A nanobody against a bacterial helix-turn-helix transcriptional regulator

The starting design is a nanobody that sits against helices and adjoining loops of its target, a bacterial helix-turn-helix transcriptional regulator. All structures and binding effects described here are computed, not measured.

Target sequence: MKPMKHTEIKQQFGAAIRKLRMEQKMTQEELAGRTGLHRTYISEVERGERNVSLENIVKLANALRTHVSSVFLLIEKGE

Starting nanobody: QVQLAESGGGLVQAGGSLRLSCAASGRTSNIYIMGWFRQAPGKERDFVAGINVSNGSTYYADSVKGRFTITRDNYKNTLYLQMDSLKPEDTAVYYCKGEVLLPETGGVKDVWGQGTLVTVSS

This is the structural model for those sequences.
Amino acid sequence: MKPMKHTEIKQQFGAAIRKLRMEQKMTQEELAGRTGLHRTYISEVERGERNVSLENIVKLANALRTHVSSVFLLIEKGE
Amino acid sequence: QVQLAESGGGLVQAGGSLRLSCAASGRTSNIYIMGWFRQAPGKERDFVAGINVSNGSTYYADSVKGRFTITRDNYKNTLYLQMDSLKPEDTAVYYCKGEVLLPETGGVKDVWGQGTLVTVSS
Repeated sequence: MKPMKHTEIKQQFGAAIRKLRMEQKMTQEELAGRTGLHRTYISEVERGERNVSLENIVKLANALRTHVSSVFLLIEKGE
Repeated sequence: QVQLAESGGGLVQAGGSLRLSCAASGRTSNIYIMGWFRQAPGKERDFVAGINVSNGSTYYADSVKGRFTITRDNYKNTLYLQMDSLKPEDTAVYYCKGEVLLPETGGVKDVWGQGTLVTVSS
């Protein structure tokens, strides 16, 4: 397994969040409500436009009903 | 364990209002999302409204926005659904749901109430 490149992590994280949300048929507005984050912020995270804080990573994982580790496992597997 | 008990269902005329309650008991400290779902005859259980317990953020199904309001009383551990401008299409069994964080094993567990019937007549 290769080390993750820091220059791509925002895009990789955003793609993982989007994939997990869509697998549950959850809208961005619903994820925003479940996390308490703004819908615009959710959209920007999914597009890789935000350097997400540690606390917001946890909020997103909980709202997506998954572990933080599972999100990063998804990133490491290339998706 | 967490236990949920709904109340407040009944028969109401179209255009009327009803307030549902959901009392949470047991080990409620790890509930992070509470919500309402409904199941009409012959249909699957559909999302209605949800609330984040820690910050009070709410979200709604499009079909109920502007008509239904979800609130929570932290002191009573009670979730409410105020239903205004009711339509016959709102007729369903309404279920309270709690999403519980499982810190020892990880993950999230769903807890459901038994349901309360709401009938909206023409």

Numbering runs sequentially along each chain, without an antibody scheme, and residues belong to the binder unless marked as the target's. In CDR1, Tyr32 rests on target Asn62 and Ala63, and Ile33 on target Arg34. In CDR2, Asn52 and Ser57 hydrogen-bond to the target backbone at Arg34 and Gly33, respectively. Tyr59 covers target Glu30, Gly33 and Arg34, hydrogen-bonding to the last.

In CDR3, Glu99 forms salt bridges with target Arg34 and Arg65. Asp110 also pairs with target Arg65, Val108 leans on that arginine, and Leu101 meets target Asn62. Framework Lys65 pairs with target Glu29. Like charges sit close where Asp62 approaches target Glu29 and Lys97 approaches target Arg65. Each variant is made from, and compared with, the best design so far, called the template.

What happens on changing Glu99 to Gln, Leu101 to Phe and Gly106 to Asp, all in CDR3? Predicted affinity falls sharply, and no reliable pose emerges. Gln lacks the charge that pairs Glu99 with the target's arginines, a likely cost, though the mutations beside target Asn62 and His67 may contribute.

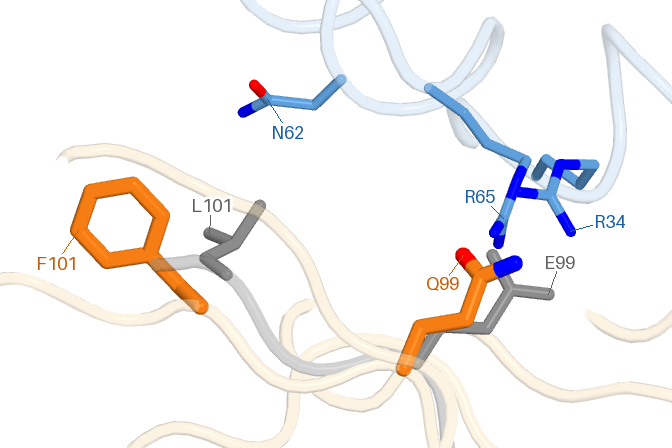
Leu101 to Phe and Glu99 to Gln, overlaid on the template's pose, with old side chains gray, new ones orange, and target Arg34, Asn62 and Arg65 blue. In every panel, a dashed line is a polar contact in that particular model; the description keeps to bonds found in a majority of the models.

How does the design respond to Tyr32 to His with Lys97 to Trp? It underperforms in silico, and its placement is uncertain. Any relief from removing a positive charge near target Arg65 may be outweighed by the bulk of Trp or the smaller ring at position 32.

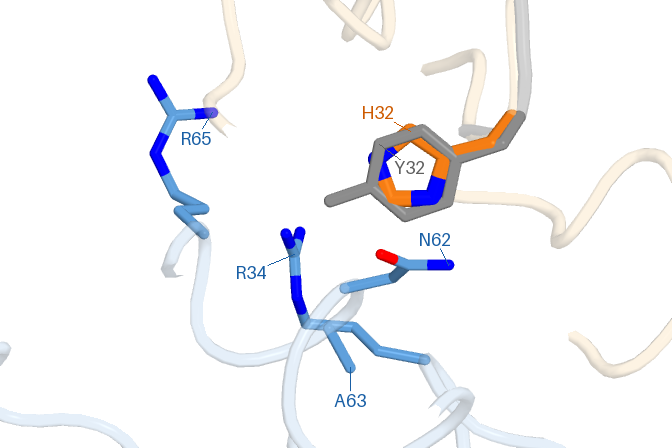
Tyr32 to His, overlaid on the template's pose, with target Arg34, Asn62, Ala63 and Arg65.

What follows from Tyr32 to Phe, Glu99 to Ile and Asp110 to Asn? The predicted effect is strongly negative, with no dependable pose to inspect. Both acidic partners of target Arg65 are gone, which probably matters more than the tyrosine hydroxyl, although the mutations are not separated.

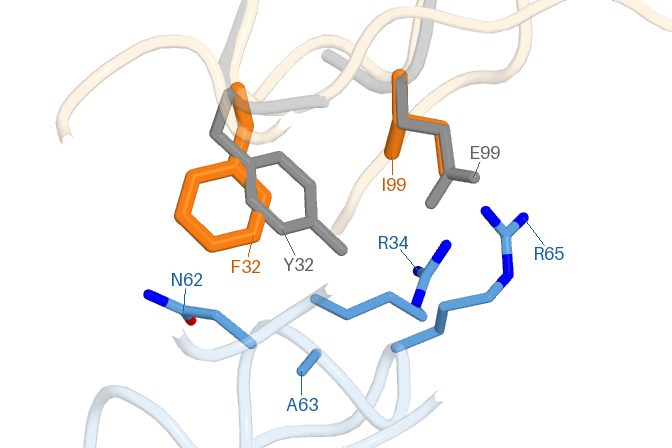
Tyr32 to Phe and Glu99 to Ile, overlaid on the template's pose, with target Arg34, Asn62, Ala63 and Arg65.

What do Glu104 to Arg and Val108 to Tyr do in CDR3? The modelled interface improves, and this variant becomes the template. Tyr108 keeps the contact with target Arg65 and adds a hydrogen bond to the backbone of target Thr66, while Leu101 loses its packing against target Asn62. Position 104 has no lasting contact before or after, so Tyr108 is the likelier contributor, but the charge reversal could also matter.

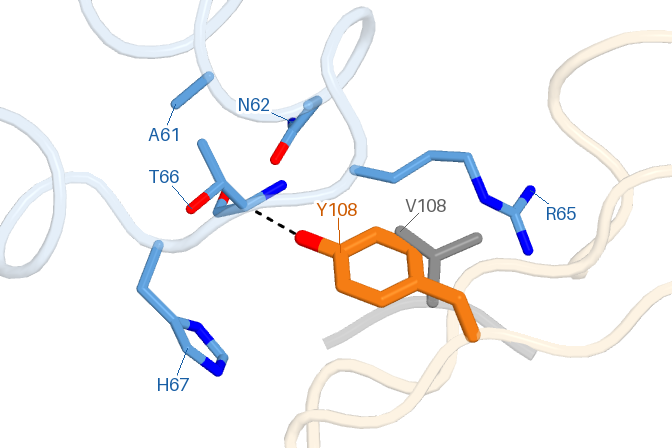
Val108 to Tyr, with target Asn62, Arg65, Thr66 and His67.

Where do Tyr59 to Asn and Gly106 to Leu lead? The variant is far inferior by the score and cannot be placed reliably. Asn probably cannot cover the target surface beneath Tyr59. Leu may also disturb the loop where Gly106, in this template, makes a backbone hydrogen bond to target His67.

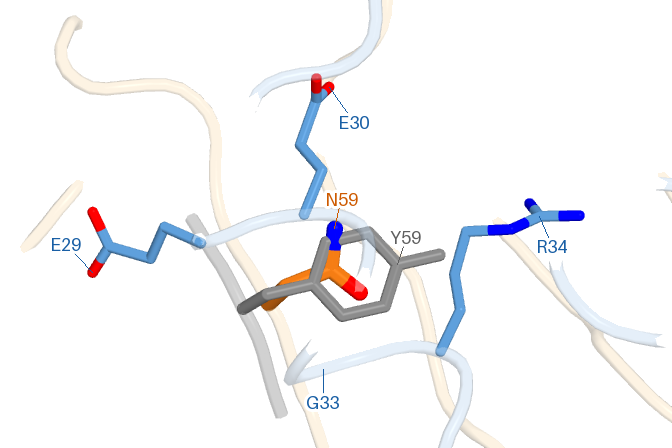
Tyr59 to Asn, with target Glu29, Glu30, Gly33 and Arg34.

What is the effect of Ile33 to Trp alone? Predicted affinity drops steeply, leaving no trustworthy pose. Ile33 fits against target Arg34, and the much larger indole may lack room among its present neighbours.

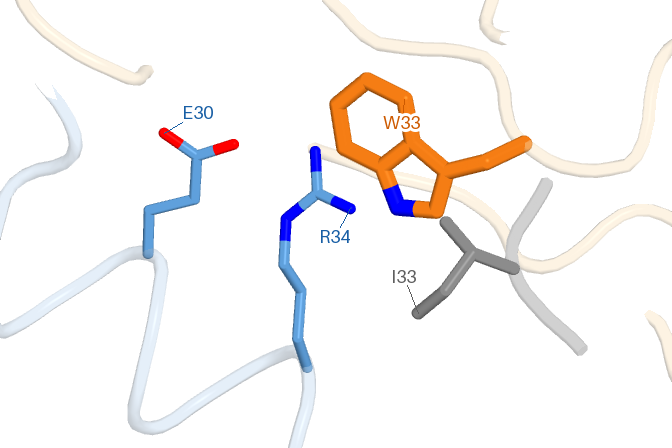
Ile33 to Trp, with target Glu30 and Arg34.

How does Tyr59 to Trp compare with the template? The two are about level by the score, so Tyr59 stays. Trp covers the same target residues, Glu30, Gly33 and Arg34, without the hydrogen bond, suggesting that the aromatic face matters more than the hydroxyl.

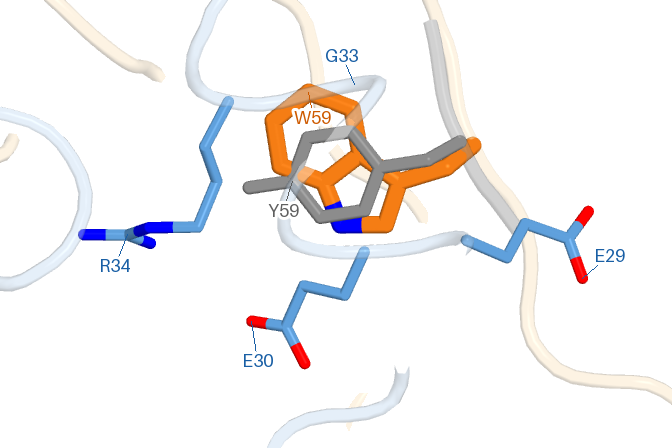
Tyr59 to Trp, with target Glu29, Glu30, Gly33 and Arg34.

What comes of combining Ile33 to Glu, Ser57 to Trp and Asp110 to Leu? The variant underperforms heavily in silico, and its pose is unresolved. Glu replaces a nonpolar contact with target Arg34, Trp may crowd the close approach to target Gly33, and Leu cannot form a salt bridge with target Arg65. Any of these could be responsible.

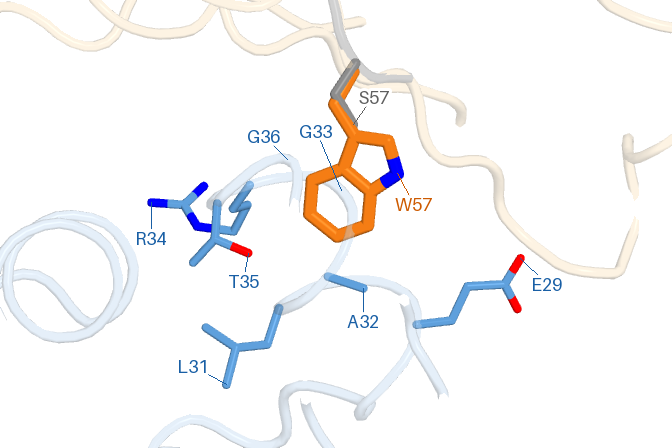
Ser57 to Trp, overlaid on the template's pose, with target Ala32, Gly33, Arg34 and their neighbours.

What does Glu99 to Ser do by itself? Its predicted effect is large and negative, and no convincing pose remains. Short, neutral Ser cannot reproduce the salt bridges to target Arg34 and Arg65. This isolates position 99 and supports lost charge as an explanation for the Gln and Ile variants too.

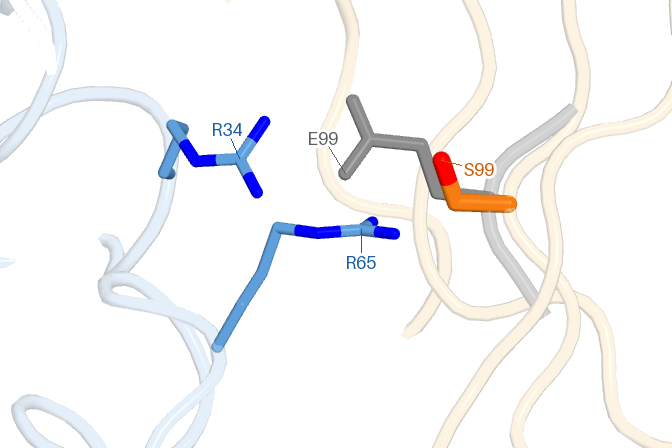
Glu99 to Ser, overlaid on the template's pose, with target Arg34 and Arg65.

How does Asn55 to Val in CDR2 fare? Predicted affinity rises, and Val55 joins the template. Asn only grazes target Thr35 and Gly36, and Val merely brushes the latter, so the contacts do not explain the gain.

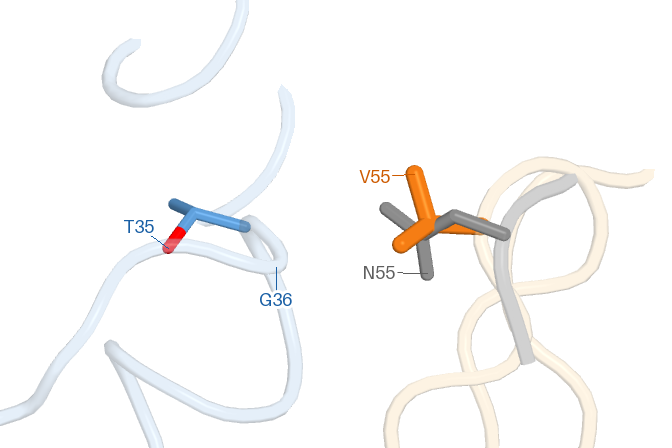
Asn55 to Val, with target Thr35 and Gly36.

With Val55 present, what does Ile33 to Trp do? It is again far inferior by the score, with no settled pose. Val55 apparently does nothing to help a large ring replace Ile against target Arg34.

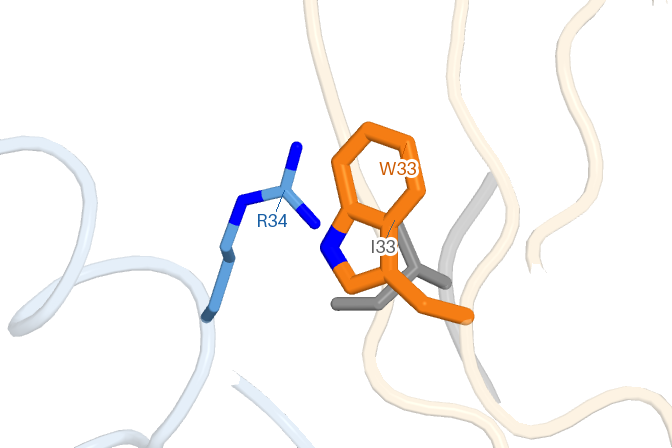
Ile33 to Trp, with target Arg34.

What about Ile33 to Tyr, Val55 to His and Tyr59 to Thr? The modelled interface deteriorates severely, and its geometry is uncertain. Added bulk near target Arg34, loss of the ring over target Gly33 and removal of the favorable Val55 are all plausible costs.

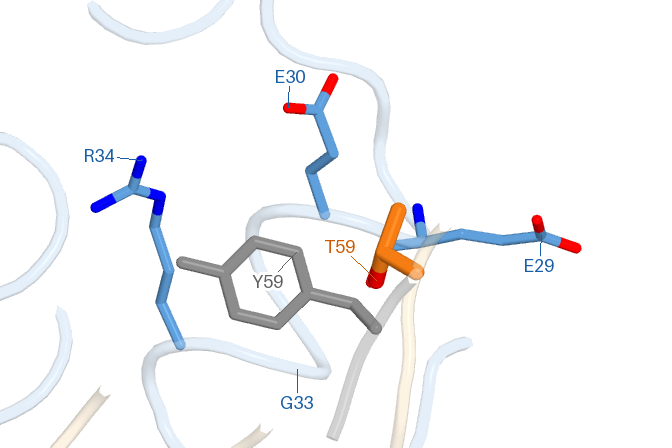
Tyr59 to Thr, with target Glu29, Glu30, Gly33 and Arg34.

What results from pairing Ile33 to Trp with Lys109 to Glu? Predicted affinity falls a long way, and the binder has no clear placement. Lys109 in CDR3 makes no persistent target contact, and reversing its charge does not appear to offset the cost of Trp33.

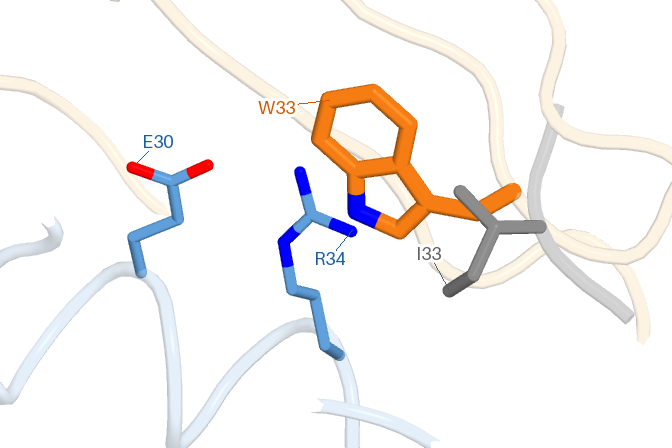
Ile33 to Trp, with target Glu30 and Arg34.

What happens with Tyr32 to Asn, Ile33 to Trp and Tyr59 to Trp together? The variant outperforms the template in silico, and all three mutations carry forward. Asn32 gives up the tyrosine's packing and hydrogen bond at target Asn62. Trp33 now spans target Arg34, Asn62 and Ala63 and hydrogen-bonds to that arginine's backbone. Trp59 loses its predecessor's hydrogen bond but extends to target Glu29, while Tyr108 stops resting on target Thr66.

Since Trp33 fares poorly whenever Tyr32 is present, and Trp59 alone changes little, shrinking position 32 plausibly makes room for the indole. No variant isolates that pairing, however.

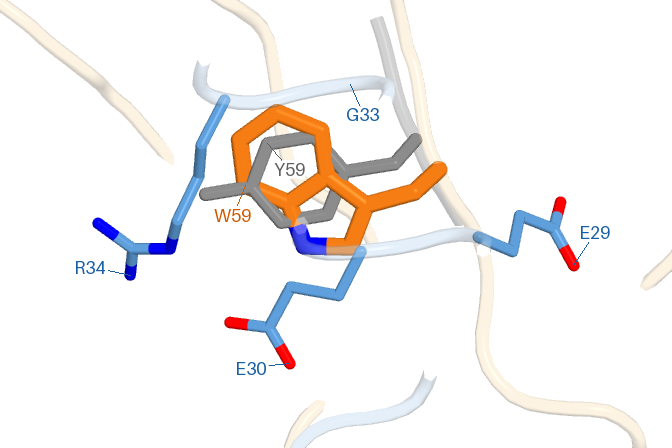
Tyr59 to Trp, with target Glu29, Glu30, Gly33 and Arg34.

How do Ser57 to Asn and Asp110 to Glu affect this template? The predicted effect is strongly negative, with no reliable pose. Both mutations keep the general chemistry but enlarge the side chain. The hydrogen bond to target Gly33, the salt bridge to target Arg65, or both may depend on exact reach.

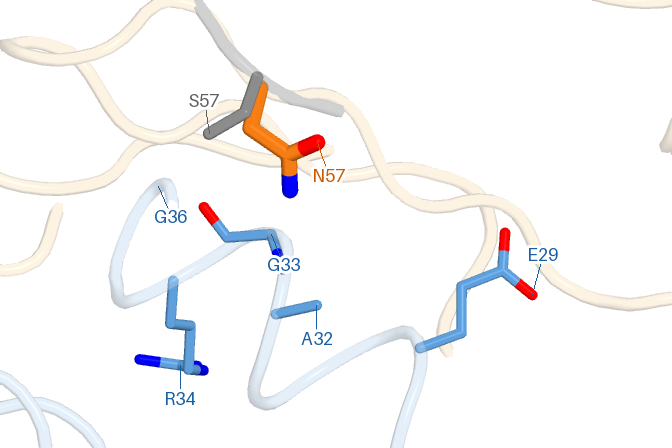
Ser57 to Asn, overlaid on the template's pose, with target Ala32, Gly33, Arg34 and their neighbours.

What does Leu101 to Asn bring? The variant is superior by the score and becomes the template. Leu101 lies against target Asn62 in the preceding design, whereas Asn has no regular partner. Trp33 meanwhile gains contact with target Arg65, so removing Leu may let the indole settle more fully.

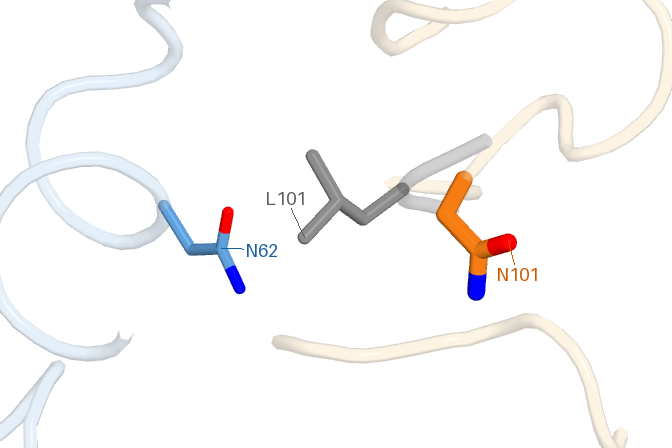
Leu101 to Asn, with target Asn62.

What is the consequence of Tyr108 to Leu? Predicted affinity falls sharply. Leu still touches target Arg65, but Trp33 no longer does. The flat tyrosine ring may hold that arginine where the indole can reach it.

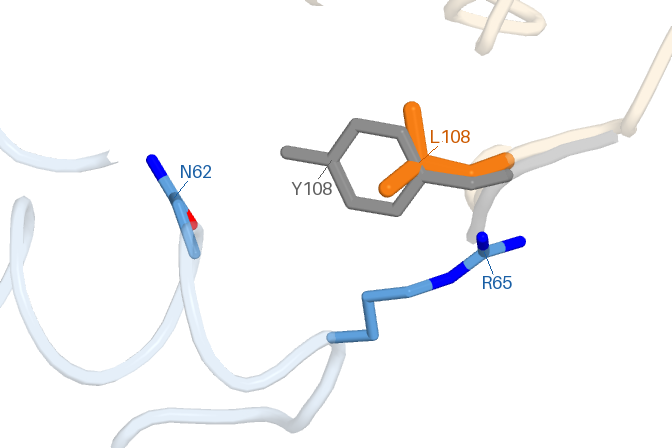
Tyr108 to Leu, with target Asn62 and Arg65.

How do Trp33 to Ile, Trp59 to Tyr and Tyr108 to Val, all starting residues, perform here? The modelled interface deteriorates greatly. Ile33 reaches only target Arg34, Tyr59 regains its hydrogen bond but loses target Glu29, and Val108 still meets target Arg65. Reduced aromatic coverage is the likely cost, though it cannot be apportioned among the mutations.

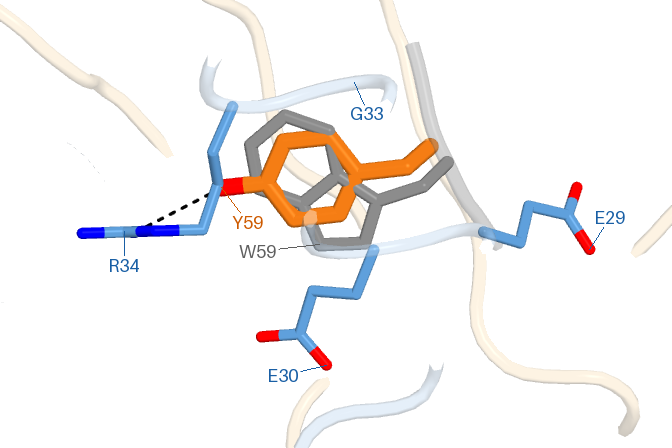
Trp59 to Tyr, with target Glu29, Glu30, Gly33 and Arg34.

What does Tyr108 to Ile give? It underperforms in silico, though less severely than Leu. Ile lies against target Arg65 and adds a hydrogen bond to it through its own backbone, which may soften the loss. Trp33 again loses that arginine, consistent with a positioning role for the tyrosine ring.

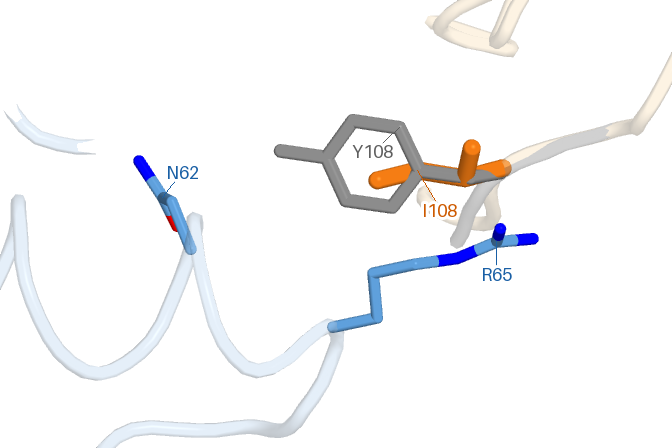
Tyr108 to Ile, with target Asn62 and Arg65.

The best design overall carries Tyr32 to Asn, Ile33 to Trp, Asn55 to Val, Tyr59 to Trp, Leu101 to Asn, Glu104 to Arg and Val108 to Tyr. It far outperforms the starting design in silico, and its interface is predicted with confidence.

Final nanobody: QVQLAESGGGLVQAGGSLRLSCAASGRTSNINWMGWFRQAPGKERDFVAGINVSVGSTWYADSVKGRFTITRDNYKNTLYLQMDSLKPEDTAVYYCKGEVNLPRTGGYKDVWGQGTLVTVSS

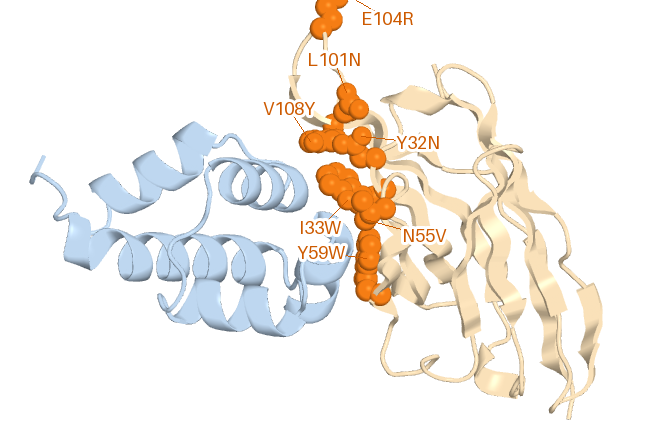
The whole final complex, with the target pale blue, the binder pale orange, and side chains that differ from the start as orange spheres.

The predictions favor a binder that surrounds target Arg34 and Arg65 with acids and aromatic rings. Glu99 pairs with both arginines and Asp110 with the latter, while Trp33 lies across both and Tyr108 flanks target Arg65. Position 59 favors a broad ring, Tyr or Trp, over target Gly33, whose lack of a side chain exposes the helix. Small polar Asn52 and Ser57 engage the target backbone, and framework Lys65 complements target Glu29. Val55 and Asn101 are favored despite little direct contact.

The predictions argue against neutralizing Glu99, replacing Tyr108 with an aliphatic residue, or introducing Trp33 while Tyr32 remains. Less certainly, because these mutations come only in combinations, they also disfavor a small residue at 59, a larger one at 57, and replacing Asp110, even with Glu.